# Designing an antibody Fv against Helicobacter RimM

The target is the Helicobacter ribosome maturation factor RimM, whose residues carry no prefix: MQVDDLLVVGRLGRSMGLLGGLKLFLQSDCLECLVAKARVYAYTPLSPVHALTIKNYNHDLALIFFEEITSKEQAKLLTLHTLAMSQEETLKYCHLQEGEFLYCQLLNLEVLDGEEVLGRVANIERLAGTDYLYVQTPKKLFLIPYIDAYILHTDLENRRIYTQHARGLLEQS

The starting Fv has heavy (H:) and light (L:) chains, each numbered sequentially: VH: QVQLVQSGAEVKKPGASVKVSCKASGYTFTDYYINWVRQAPGQGLEWMGEIGPDDDDTYYDEKFQGRVTMTRDTSISTAYMELSRLRSDDTAVYYCARAKFGSGEGMDYWGQGTTVTVSS VL: DIQMTQSPSFLSASVGDRVTITCRASQSVFDALAWYQQKPEKAPKRLIYKASSLQSGVPSRFSGSGSGTEFTLTISSLQPEDFATYYCQQDVSPYITFGQGTKLEIK

Predicted structure:
């Protein structure tokens, strides 16, 4: 399992209580994946990947428990670790409506306007209630609002986003 | 009224130890962390560590690991910070401050500070 | 450790001015960011917690904004009692860090 193939769920903070609980600072859009028996991975840039199984997540306290971590001493070893989940495991629990995508599914997709490849999605951010694609071209980075005015079709199987009028956004950037 | 009252100023020689007390009142002592933060003359705030809230577990900044010991006596709502093997650059004002358990909200009430001067 | 960098380190302003102080984290601290005011010879006083929540008893001219790695403290109309040093502090890591401080002086 390569770390690059994992979808970041969040960051583990302080141990809390005596039974292995840890504060979780969330980064994921999918809260439904934080359920008992879901499989996750904890790691740092320099540490081995630890395979863990969610025992319980308390949304009100932002407090997560793992089956493998049952003491405060064990929990303290996971402080500041990134918590992540495979795409397969995420999709097993996340209920996406038709036309909805996880941000990670959109990364590195080719962005086309007609038959012209403009670039690849480098990042996605939500600004003032609208999602924006940060598209890397050979020369520069520019933004496309992820809305029907610009987005015709997102094709995950062929790894392409088909747009309209996006060429004009590039020229004005 | 939430109040944290610290022990008085200390003058120490290099190599000695100092123990500063912080007496809490006006709240449930075991619902809050006690943090220790110091400030050298003309300098910024430097976090040293924390203790509690429901047990005596501690986190210490790496800079002080091995020289600092934080303890408490919940029967008298008092926290202690002991710093050993003092050096002249340990001269600072030492503050205690409380932080609510599980909140991630920082430190809402602070002690008045205890000046520790280390000189040869 | 998560490094916190404040800007500017020193700021000179007049009563009535709008003042902005920024705080940048070396990695995401989400909304777990507090702002403190410290006057000479006094303990720090919490102004803002969770990036934007105003501490009870703090005047409404103080506000906080931001999330992730970029945060701002704003004083909308500076008053004589606001000349002080201001610190940000992250609370994601159990190993807490403060910004280096911003000293706000009378012009």
């Amino acid at each position: 399992m390569q770390v690059d193939d994992l979808l970041v769920v969040g960051r583990l903070g302080r141990s809390m209580g005596l039974l292995g609980g840890l504060k979780l600072f969330l980064q994921s859009d999918c809260l439904e994946c934080l359920v008992a028996k879901a499989r996750v991975y904890a790691y740092t840039p320099l540490s081995p990947v630890h395979a863990l199984t969610i025992k319980n997540y308390n949304h009100d306290l932002a407090l997560i428990f793992f089956e493998e971590i049952t003491s405060k001493e064990q929990a303290k070893l996971l402080t500041l670790h990134t918590l992540a989940m495979s795409q397969e495991e995420t999709l097993k629990y996340c209920h996406l409506q038709e036309g909805e995508f996880l941000y990670c599914q959109l990364l590195n997709l080719e962005v086309l306007d007609g038959e012209e490849v403009l670039g690849r999605v480098a990042n996605i951010e939500r600004l003032a209630g609208t999602d924006y694609l940060y598209v890397q071209t050979p020369k520069k980075l520019f933004l496309i609002p992820y809305i029907d005015a610009y987005i015709l079709h997102t094709d995950l199987e062929n790894r392409r986003i088909y747009t309209q009028h996006a060429r004009g956004l590039l020229e004005q950037s | 009224q939430v109040q944290l009252v610290q022990s008085g100023a200390e003058v120490k020689k290099p190599g000695a130890s100092v123990k500063v007390s912080c007496k809490a009142s006006g709240y449930t002592f075991t619902d809050y962390y006690i943090n220790w933060v110091r400030q050298a003359p003309g300098q910024g705030l430097e976090w040293m560590g924390e203790i509690g809230p429901d047990d005596d577990d501690t986190y210490y900044d790496e800079k002080f690991q091995g020289r600092v010991t934080m303890t408490r006596d919940t029967s008298i709502s008092t926290a202690y910070m002991e710093l050993s093997r003092l050096r002249s650059d340990d001269t600072a004002v030492y503050y205690c401050a409380r932080a609510k358990f599980g909140s991630g909200e920082g430190m809402d009430y602070w002690g008045q500070g205890t000046t520790v001067t280390v000189s040869s | 450790d998560i490094q916190m960098t404040q800007s500017p380190s020193f700021l000179s302003a007049s009563v009535g001015d709008r003042v902005t102080i920024t705080c940048r984290a070396s990695q995401s601290v989400f909304d777990a960011l507090a702002w403190y005011q410290q006057k000479p010879e006094k303990a720090p006083k919490r102004l803002i917690y969770k990036a934007s929540s105003l501490q009870s008893g703090v005047p409404s001219r103080f506000s906080g904004s931001g999330s992730g790695t970029e945060f701002t403290l704003t004083i909308s109309s500076l008053q004589p009692e606001d000349f002080a040093t201001y610190y940000c502090q992250q609370d994601v890591s159990p190993y807490i860090t403060f910004g280096q401080g911003t000293k706000l002086e009378i012009k």

All structures and effects on binding described here are computed rather than measured.

## The charged contacts of CDR-H2

With H:E50S/L:F30W installed, the first variant is predicted to bind far more weakly than the starting design, which serves as the reference until a variant surpasses it. In the reference, H:E50 forms a salt bridge with R14, and L:F30 lies against R11, F25, L26 and Q27. Serine cannot supply that charge, and tryptophan needs more room. Either could be responsible, but the variant has no reliable pose from which to judge.

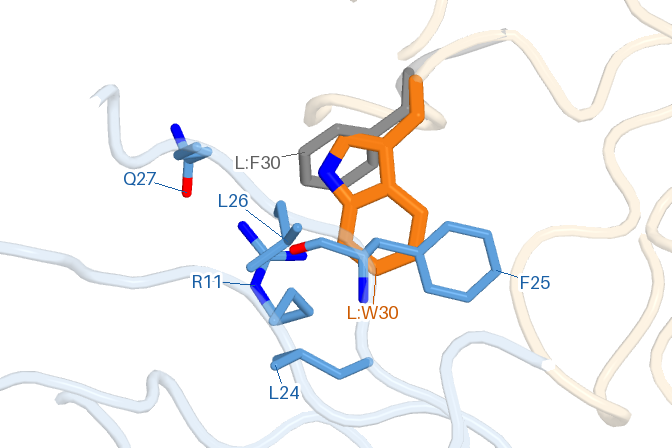
L:F30W overlaid on the reference pose near R11, F25, L26 and Q27, with the old side chain gray, the new one orange and target residues blue. Only one of the repeated predictions is pictured each time, with dashes for its possible hydrogen bonds; the text goes by what most predictions agree on, which may be fewer bonds.

H:D57Y is expected to lower affinity sharply. The aspartate pairs with both K72 and K76, on a helical part of the target. The variant cannot be placed with confidence, but a large neutral ring is plausibly a poor substitute for a carboxylate beside these lysines.

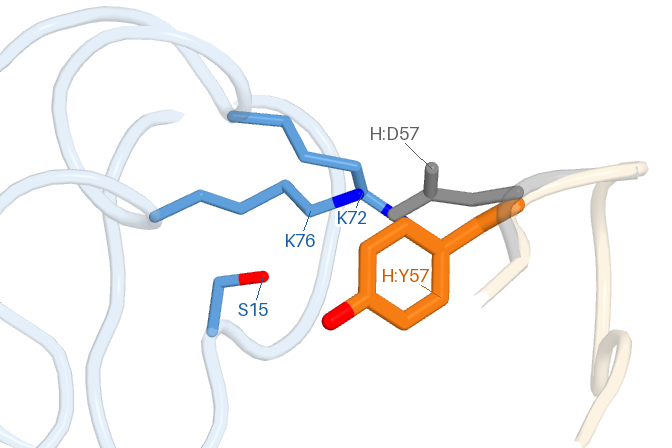
H:D57Y overlaid on the reference pose, with S15, K72 and K76.

The predicted consequence of H:T58H is strengthened binding, and this variant becomes the reference. Threonine hydrogen-bonds to K76 through its backbone, whereas histidine only grazes K72 and K76, so the benefit appears indirect. H:Y33 now meets M16 and bonds to the G17 backbone, and H:D54 rests against L18. These gains apparently outweigh the loss of salt bridges from H:D55 to K72 and from H:D57 to K76.

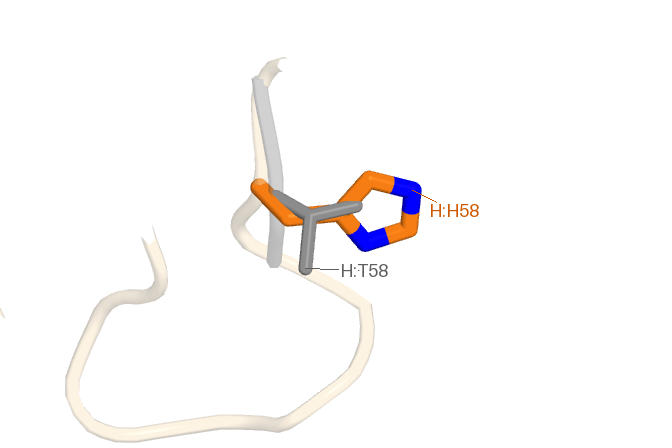
H:T58H, with the earlier binder overlaid on the new pose and no target residue near enough to draw.

## The nonpolar surfaces at M16, F25 and L80

The H:Y59Q/L:V92H change seems to hurt predicted binding. H:Y59 spreads across R14, S15, K72 and K76 and bonds to the S15 backbone, while glutamine merely brushes K76. L:H92 keeps valine's contact with F25, reaches L80 and bonds to R11, but neighboring L:S93 loses a backbone bond to R14. The new contacts may be too little to repay the loss of the tyrosine ring.

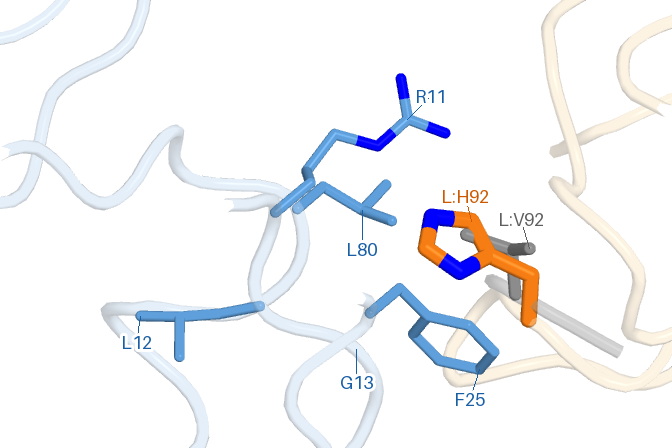
L:V92H beside R11, G13, F25 and L80.

Bearing H:F101Y/H:G104D, the binder is predicted to hold the target more strongly, and both replacements enter the reference. Tyrosine preserves the aromatic packing against the hydrophobic side chains of M16, L61 and L63. Aspartate lies against F25, which glycine scarcely reaches, and L:S93 gains contact with L80. Fuller packing may explain the gain, though neither replacement is tested alone.

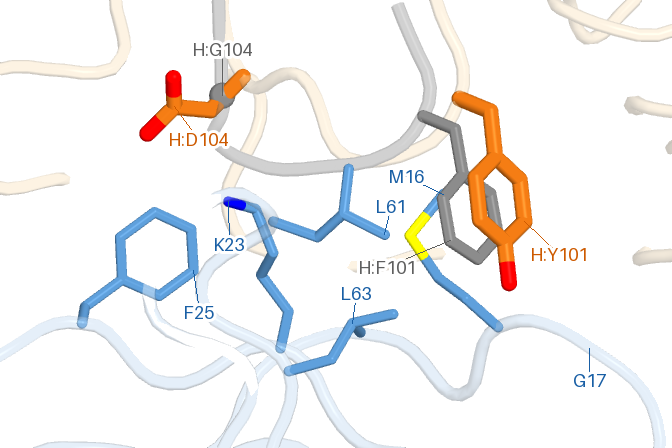
H:F101Y/H:G104D with M16, K23, F25, L61 and L63.

With L:S93A installed, the binder is predicted to be about equivalent, so the reference keeps its serine. Both small side chains contact L80, which suggests that the hydroxyl contributes little here.

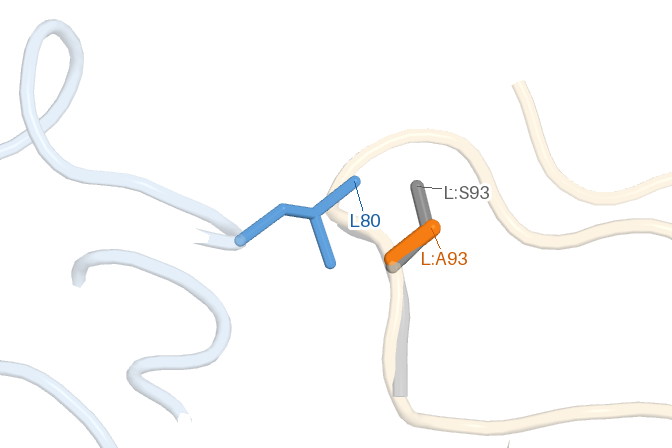
L:S93A next to L80.

## The flanks at K76 and R11

H:H58I is expected to lower affinity. In this comparison both residues bond to K76 through the backbone, an interaction that needs no particular side chain. The differences lie elsewhere: H:Y33 loses its bond to G17, H:Y59 leaves K72, and H:Y101 leaves L63. As with the earlier threonine, the residue at H:58 seems to influence how other residues sit.

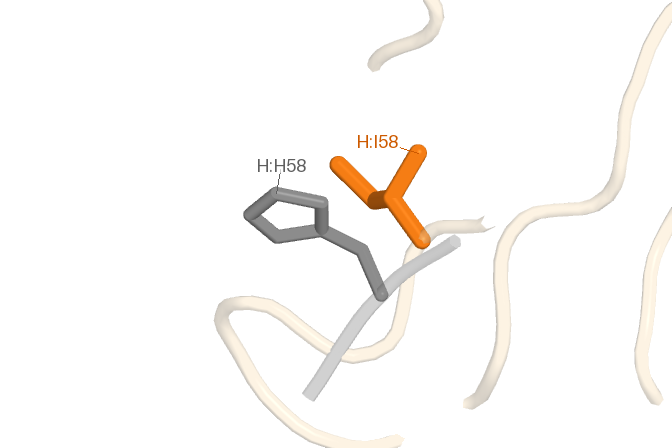
H:H58I, with no target residue near enough to draw.

The computed consequence of H:D56E/H:D104N/L:F30W is weakened binding. The conservative heavy-chain replacements keep their respective contacts with L18 and F25. Tryptophan still covers R11 and F25 but trades packing against Q27 for a bond to the L26 backbone. Meanwhile L:S28 loses its backbone bond to R11, and H:Y101 loses L63. Both variants containing L:F30W thus fare poorly, although neither isolates it.

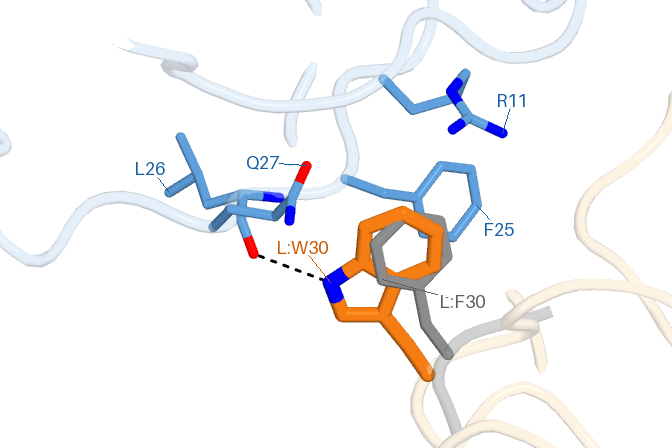
L:F30W among R11, F25, L26 and Q27.

## The R14 strand and the adjoining loop

The H:H58I/L:P94N change seems to do little to predicted binding, and the reference stands. Yet H:H58I alone is unfavorable, so L:P94N appears to compensate. Asparagine retains proline's packing against R14 and T79 while adding hydrogen bonds to T79 and the S15 backbone, and L:V92 gains a backbone-to-backbone bond with R14. Proline has no hydrogen-bond donor to offer this polar site. The isoleucine, for its part, only skims K72 and lacks the bond to K76.

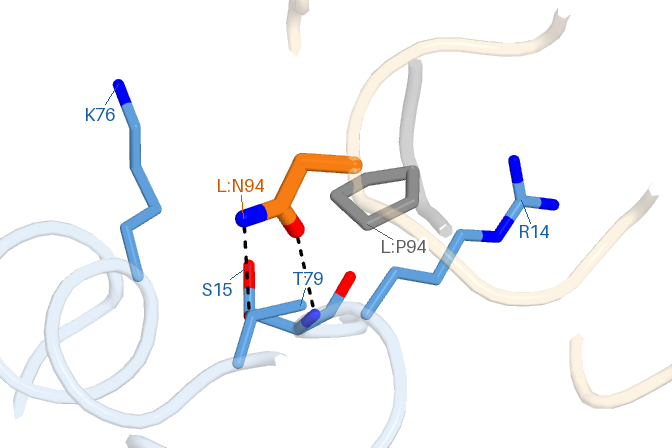
L:P94N with R14, S15, K76 and T79.

Bearing H:Y101W/L:D91N, the binder has roughly unchanged predicted affinity, and neither replacement is kept. Tryptophan covers M16, L61 and L63 as tyrosine does, while asparagine gives up the salt bridge from L:D91 to R14. Either that bridge is dispensable or the larger ring offsets its loss.

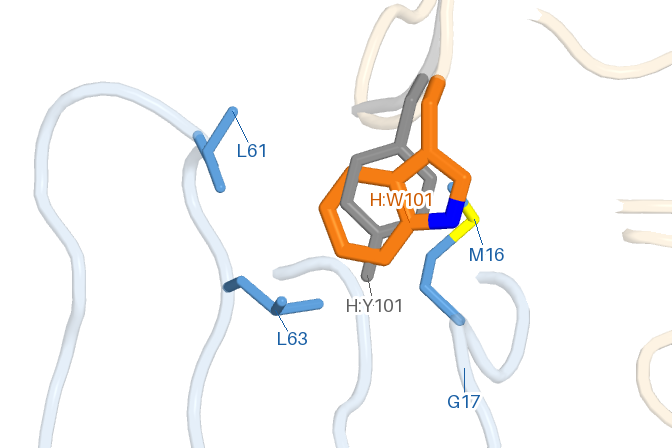
H:Y101W with M16, G17, L61 and L63.

With H:Y33W/H:S103W installed, the binder is predicted to be inferior. H:Y33 lies against M16 and bonds to the G17 backbone, whereas tryptophan does neither and only grazes R14. H:Y101 picks up a bond to G17, but H:D57 loses hold of that residue and H:D54 leaves L18. Position H:103 stays at the fringe of R14 and K23 with either side chain, so the tyrosine replacement is the likelier cause.

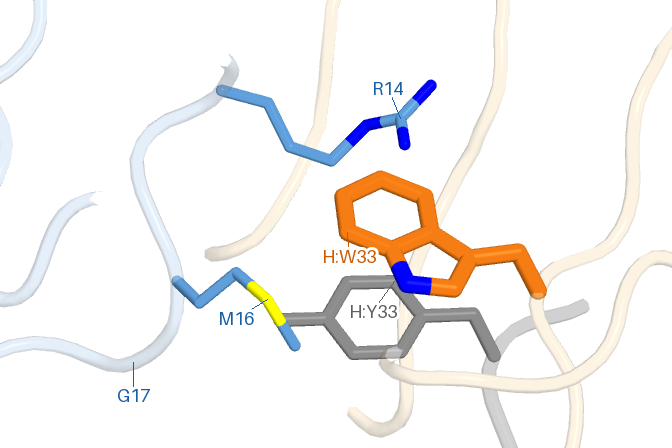
H:Y33W near R14, M16 and G17.

H:Y101F/L:S93W is expected to reduce affinity. Phenylalanine still covers the hydrophobic patch and also meets G17, and tryptophan contacts L80 as serine does. Although L:I96 gains contact with R14, the backbone bonds from H:H58 to K76 and from L:S28 to R11 disappear. Bulk at L:93 may shift the binder, but the missing tyrosine hydroxyl could also matter.

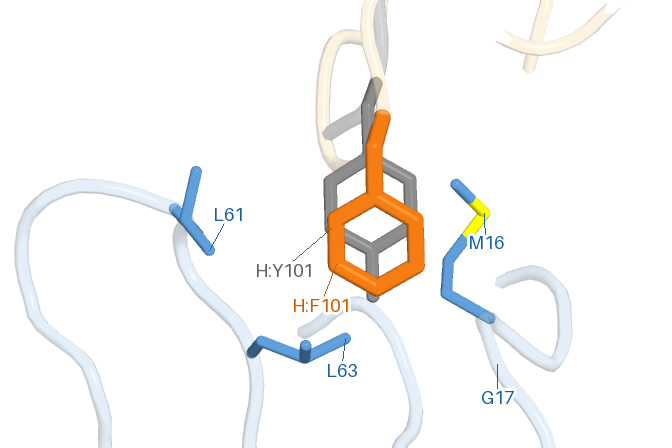
H:Y101F with M16, G17, L61 and L63.

The modelled consequence of H:Y59Q/H:Y101G is weaker binding. Glutamine offers a hydrogen bond to K76 in place of tyrosine's broad packing and its bond to S15. Glycine, having no side chain, abandons L61 and L63 and hardly reaches M16. Removing both rings probably leaves too much of the target's surface uncovered.

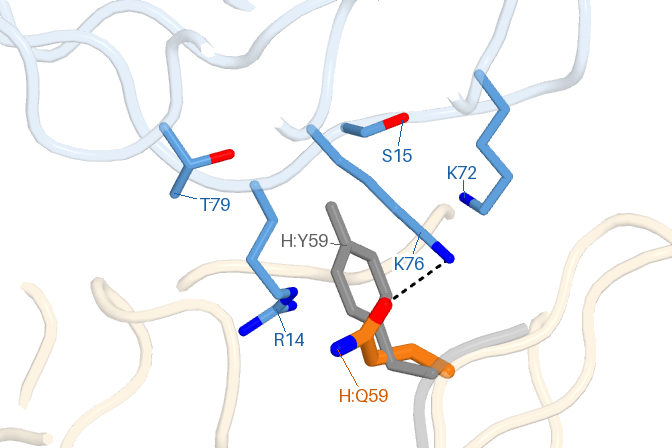
H:Y59Q with R14, S15, K72, K76 and T79.

## CDR-L3 against T79

The H:K100R/L:P94N/L:Y95S change seems to help predicted binding, and all three replacements pass into the reference. L:N94 keeps proline's packing and bonds to T79 and the backbones of S15 and K76, while L:V92 again pairs with the R14 backbone. In exchange, H:H58 loses its bond to K76, and H:Y59 loses its R14 contact and S15 bond. H:R100 only brushes L61, and neither the lysine it replaces nor either residue at L:95 makes a steady contact. The asparagine is a plausible contributor, given its earlier compensation for H:H58I, though the others may act indirectly.

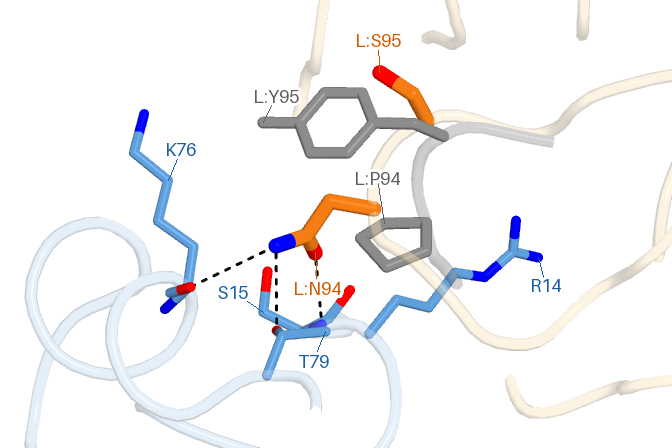
L:P94N/L:Y95S with R14, S15, K76 and T79.

Bearing H:D104Y/L:F30I/L:N94V, the binder is predicted to hold the target less strongly. Isoleucine keeps the partners of L:F30, and H:Y104 retains F25 while exchanging K23 for A62. Valine, though close to asparagine in size, has no polar side-chain group: the hydrogen bonds at L:94 vanish, as does that of L:V92. This loss is a likely cause, but H:G102 also loses its backbone bond to K23.

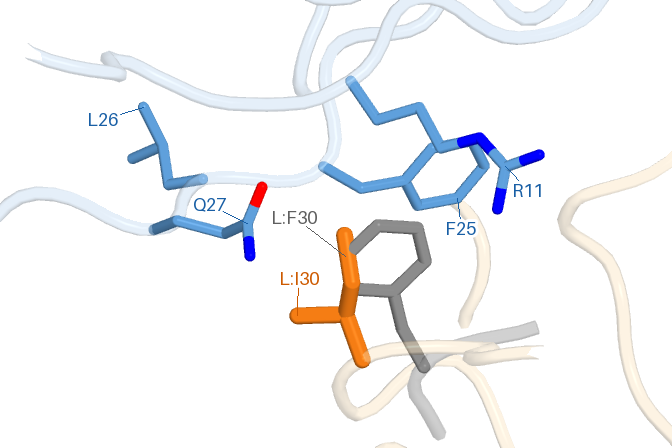
L:F30I among R11, F25, L26 and Q27.

With L:F30S/L:S93V/L:N94F installed, the binder is predicted to be far inferior. Serine at L:30 keeps F25 but gives up R11 and Q27. Phenylalanine at L:94 rests against R14 without any of asparagine's hydrogen bonds. L:V93 reaches T79 as well as L80, apparently too little to make up for the losses at the other two sites.

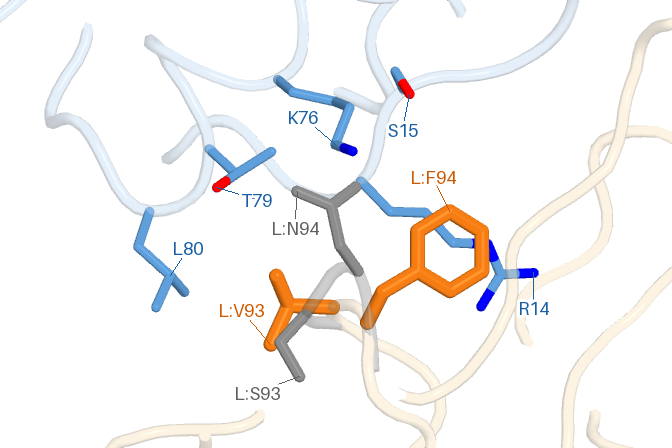
L:S93V/L:N94F with R14, S15, K76, T79 and L80.

## CDR-H2 against G17 and L18

H:D57H is expected to lower affinity greatly. In the current reference, the aspartate bonds to the G17 backbone, fits against G17 and L18, and forms a salt bridge with K72. Histidine, larger and mostly neutral, makes only glancing contact with them. H:Y33 also loses its bond to G17, and H:D54 and H:D56 leave L18. Together with H:D57Y, this suggests that a compact carboxylate here anchors the surrounding loop.

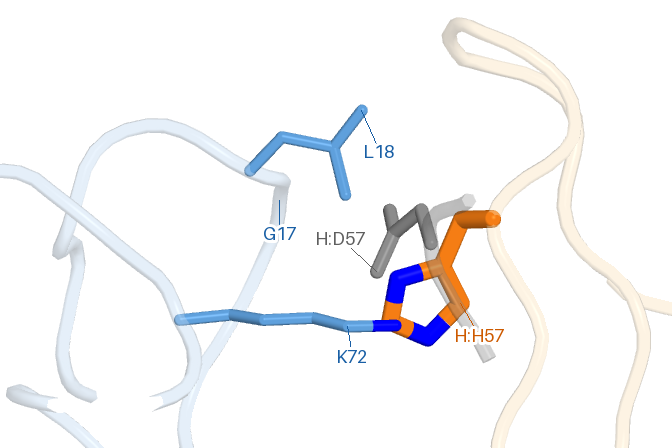
H:D57H with G17, L18 and K72.

## The whole interface

The best design carries H:T58H/H:K100R/H:F101Y/H:G104D/L:P94N/L:Y95S. It is predicted to bind far better than the starting Fv, and its interface is modelled with confidence.

Its sequence is: VH: QVQLVQSGAEVKKPGASVKVSCKASGYTFTDYYINWVRQAPGQGLEWMGEIGPDDDDHYYDEKFQGRVTMTRDTSISTAYMELSRLRSDDTAVYYCARARYGSDEGMDYWGQGTTVTVSS VL: DIQMTQSPSFLSASVGDRVTITCRASQSVFDALAWYQQKPEKAPKRLIYKASSLQSGVPSRFSGSGSGTEFTLTISSLQPEDFATYYCQQDVSNSITFGQGTKLEIK

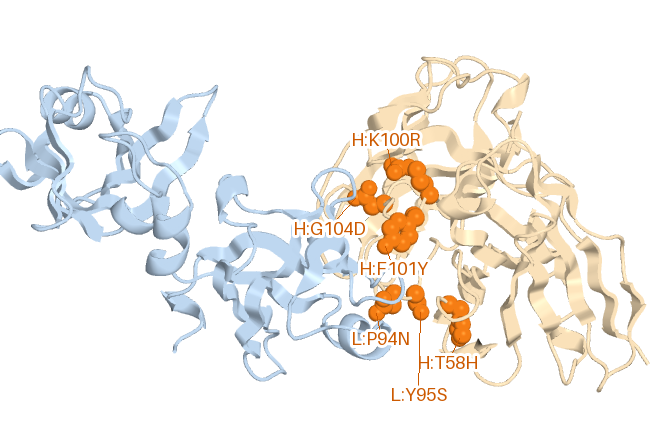
The final complex, with the target pale blue, the binder pale orange and side chains that differ from the start as orange spheres.

On the heavy chain, the predictions favor aspartate at H:57, facing G17, L18 and K72, and histidine over threonine or isoleucine at H:58. These preferences rest on single replacements and are the clearest. Combined replacements point to tyrosine at H:33 for M16 and G17, tyrosine at H:59 for K76, and an aromatic ring at H:101 over M16, L61 and L63. The favored pairing in CDR-H3 is H:Y101 with H:D104, which lies against K23 and F25.

On the light chain, they favor phenylalanine at L:30 across R11, F25 and Q27, a small residue at L:93 beside L80, and asparagine at L:94 to bond with T79 and the nearby target backbone. L:D91 pairs with R14, though that charge may not be essential.

The replacements to avoid, according to the predictions, are above all ring side chains at H:57. Less certainly, they include removal of the rings at H:59, H:101 and L:30, tryptophan at H:33, L:30 or L:93, and nonpolar side chains at L:94.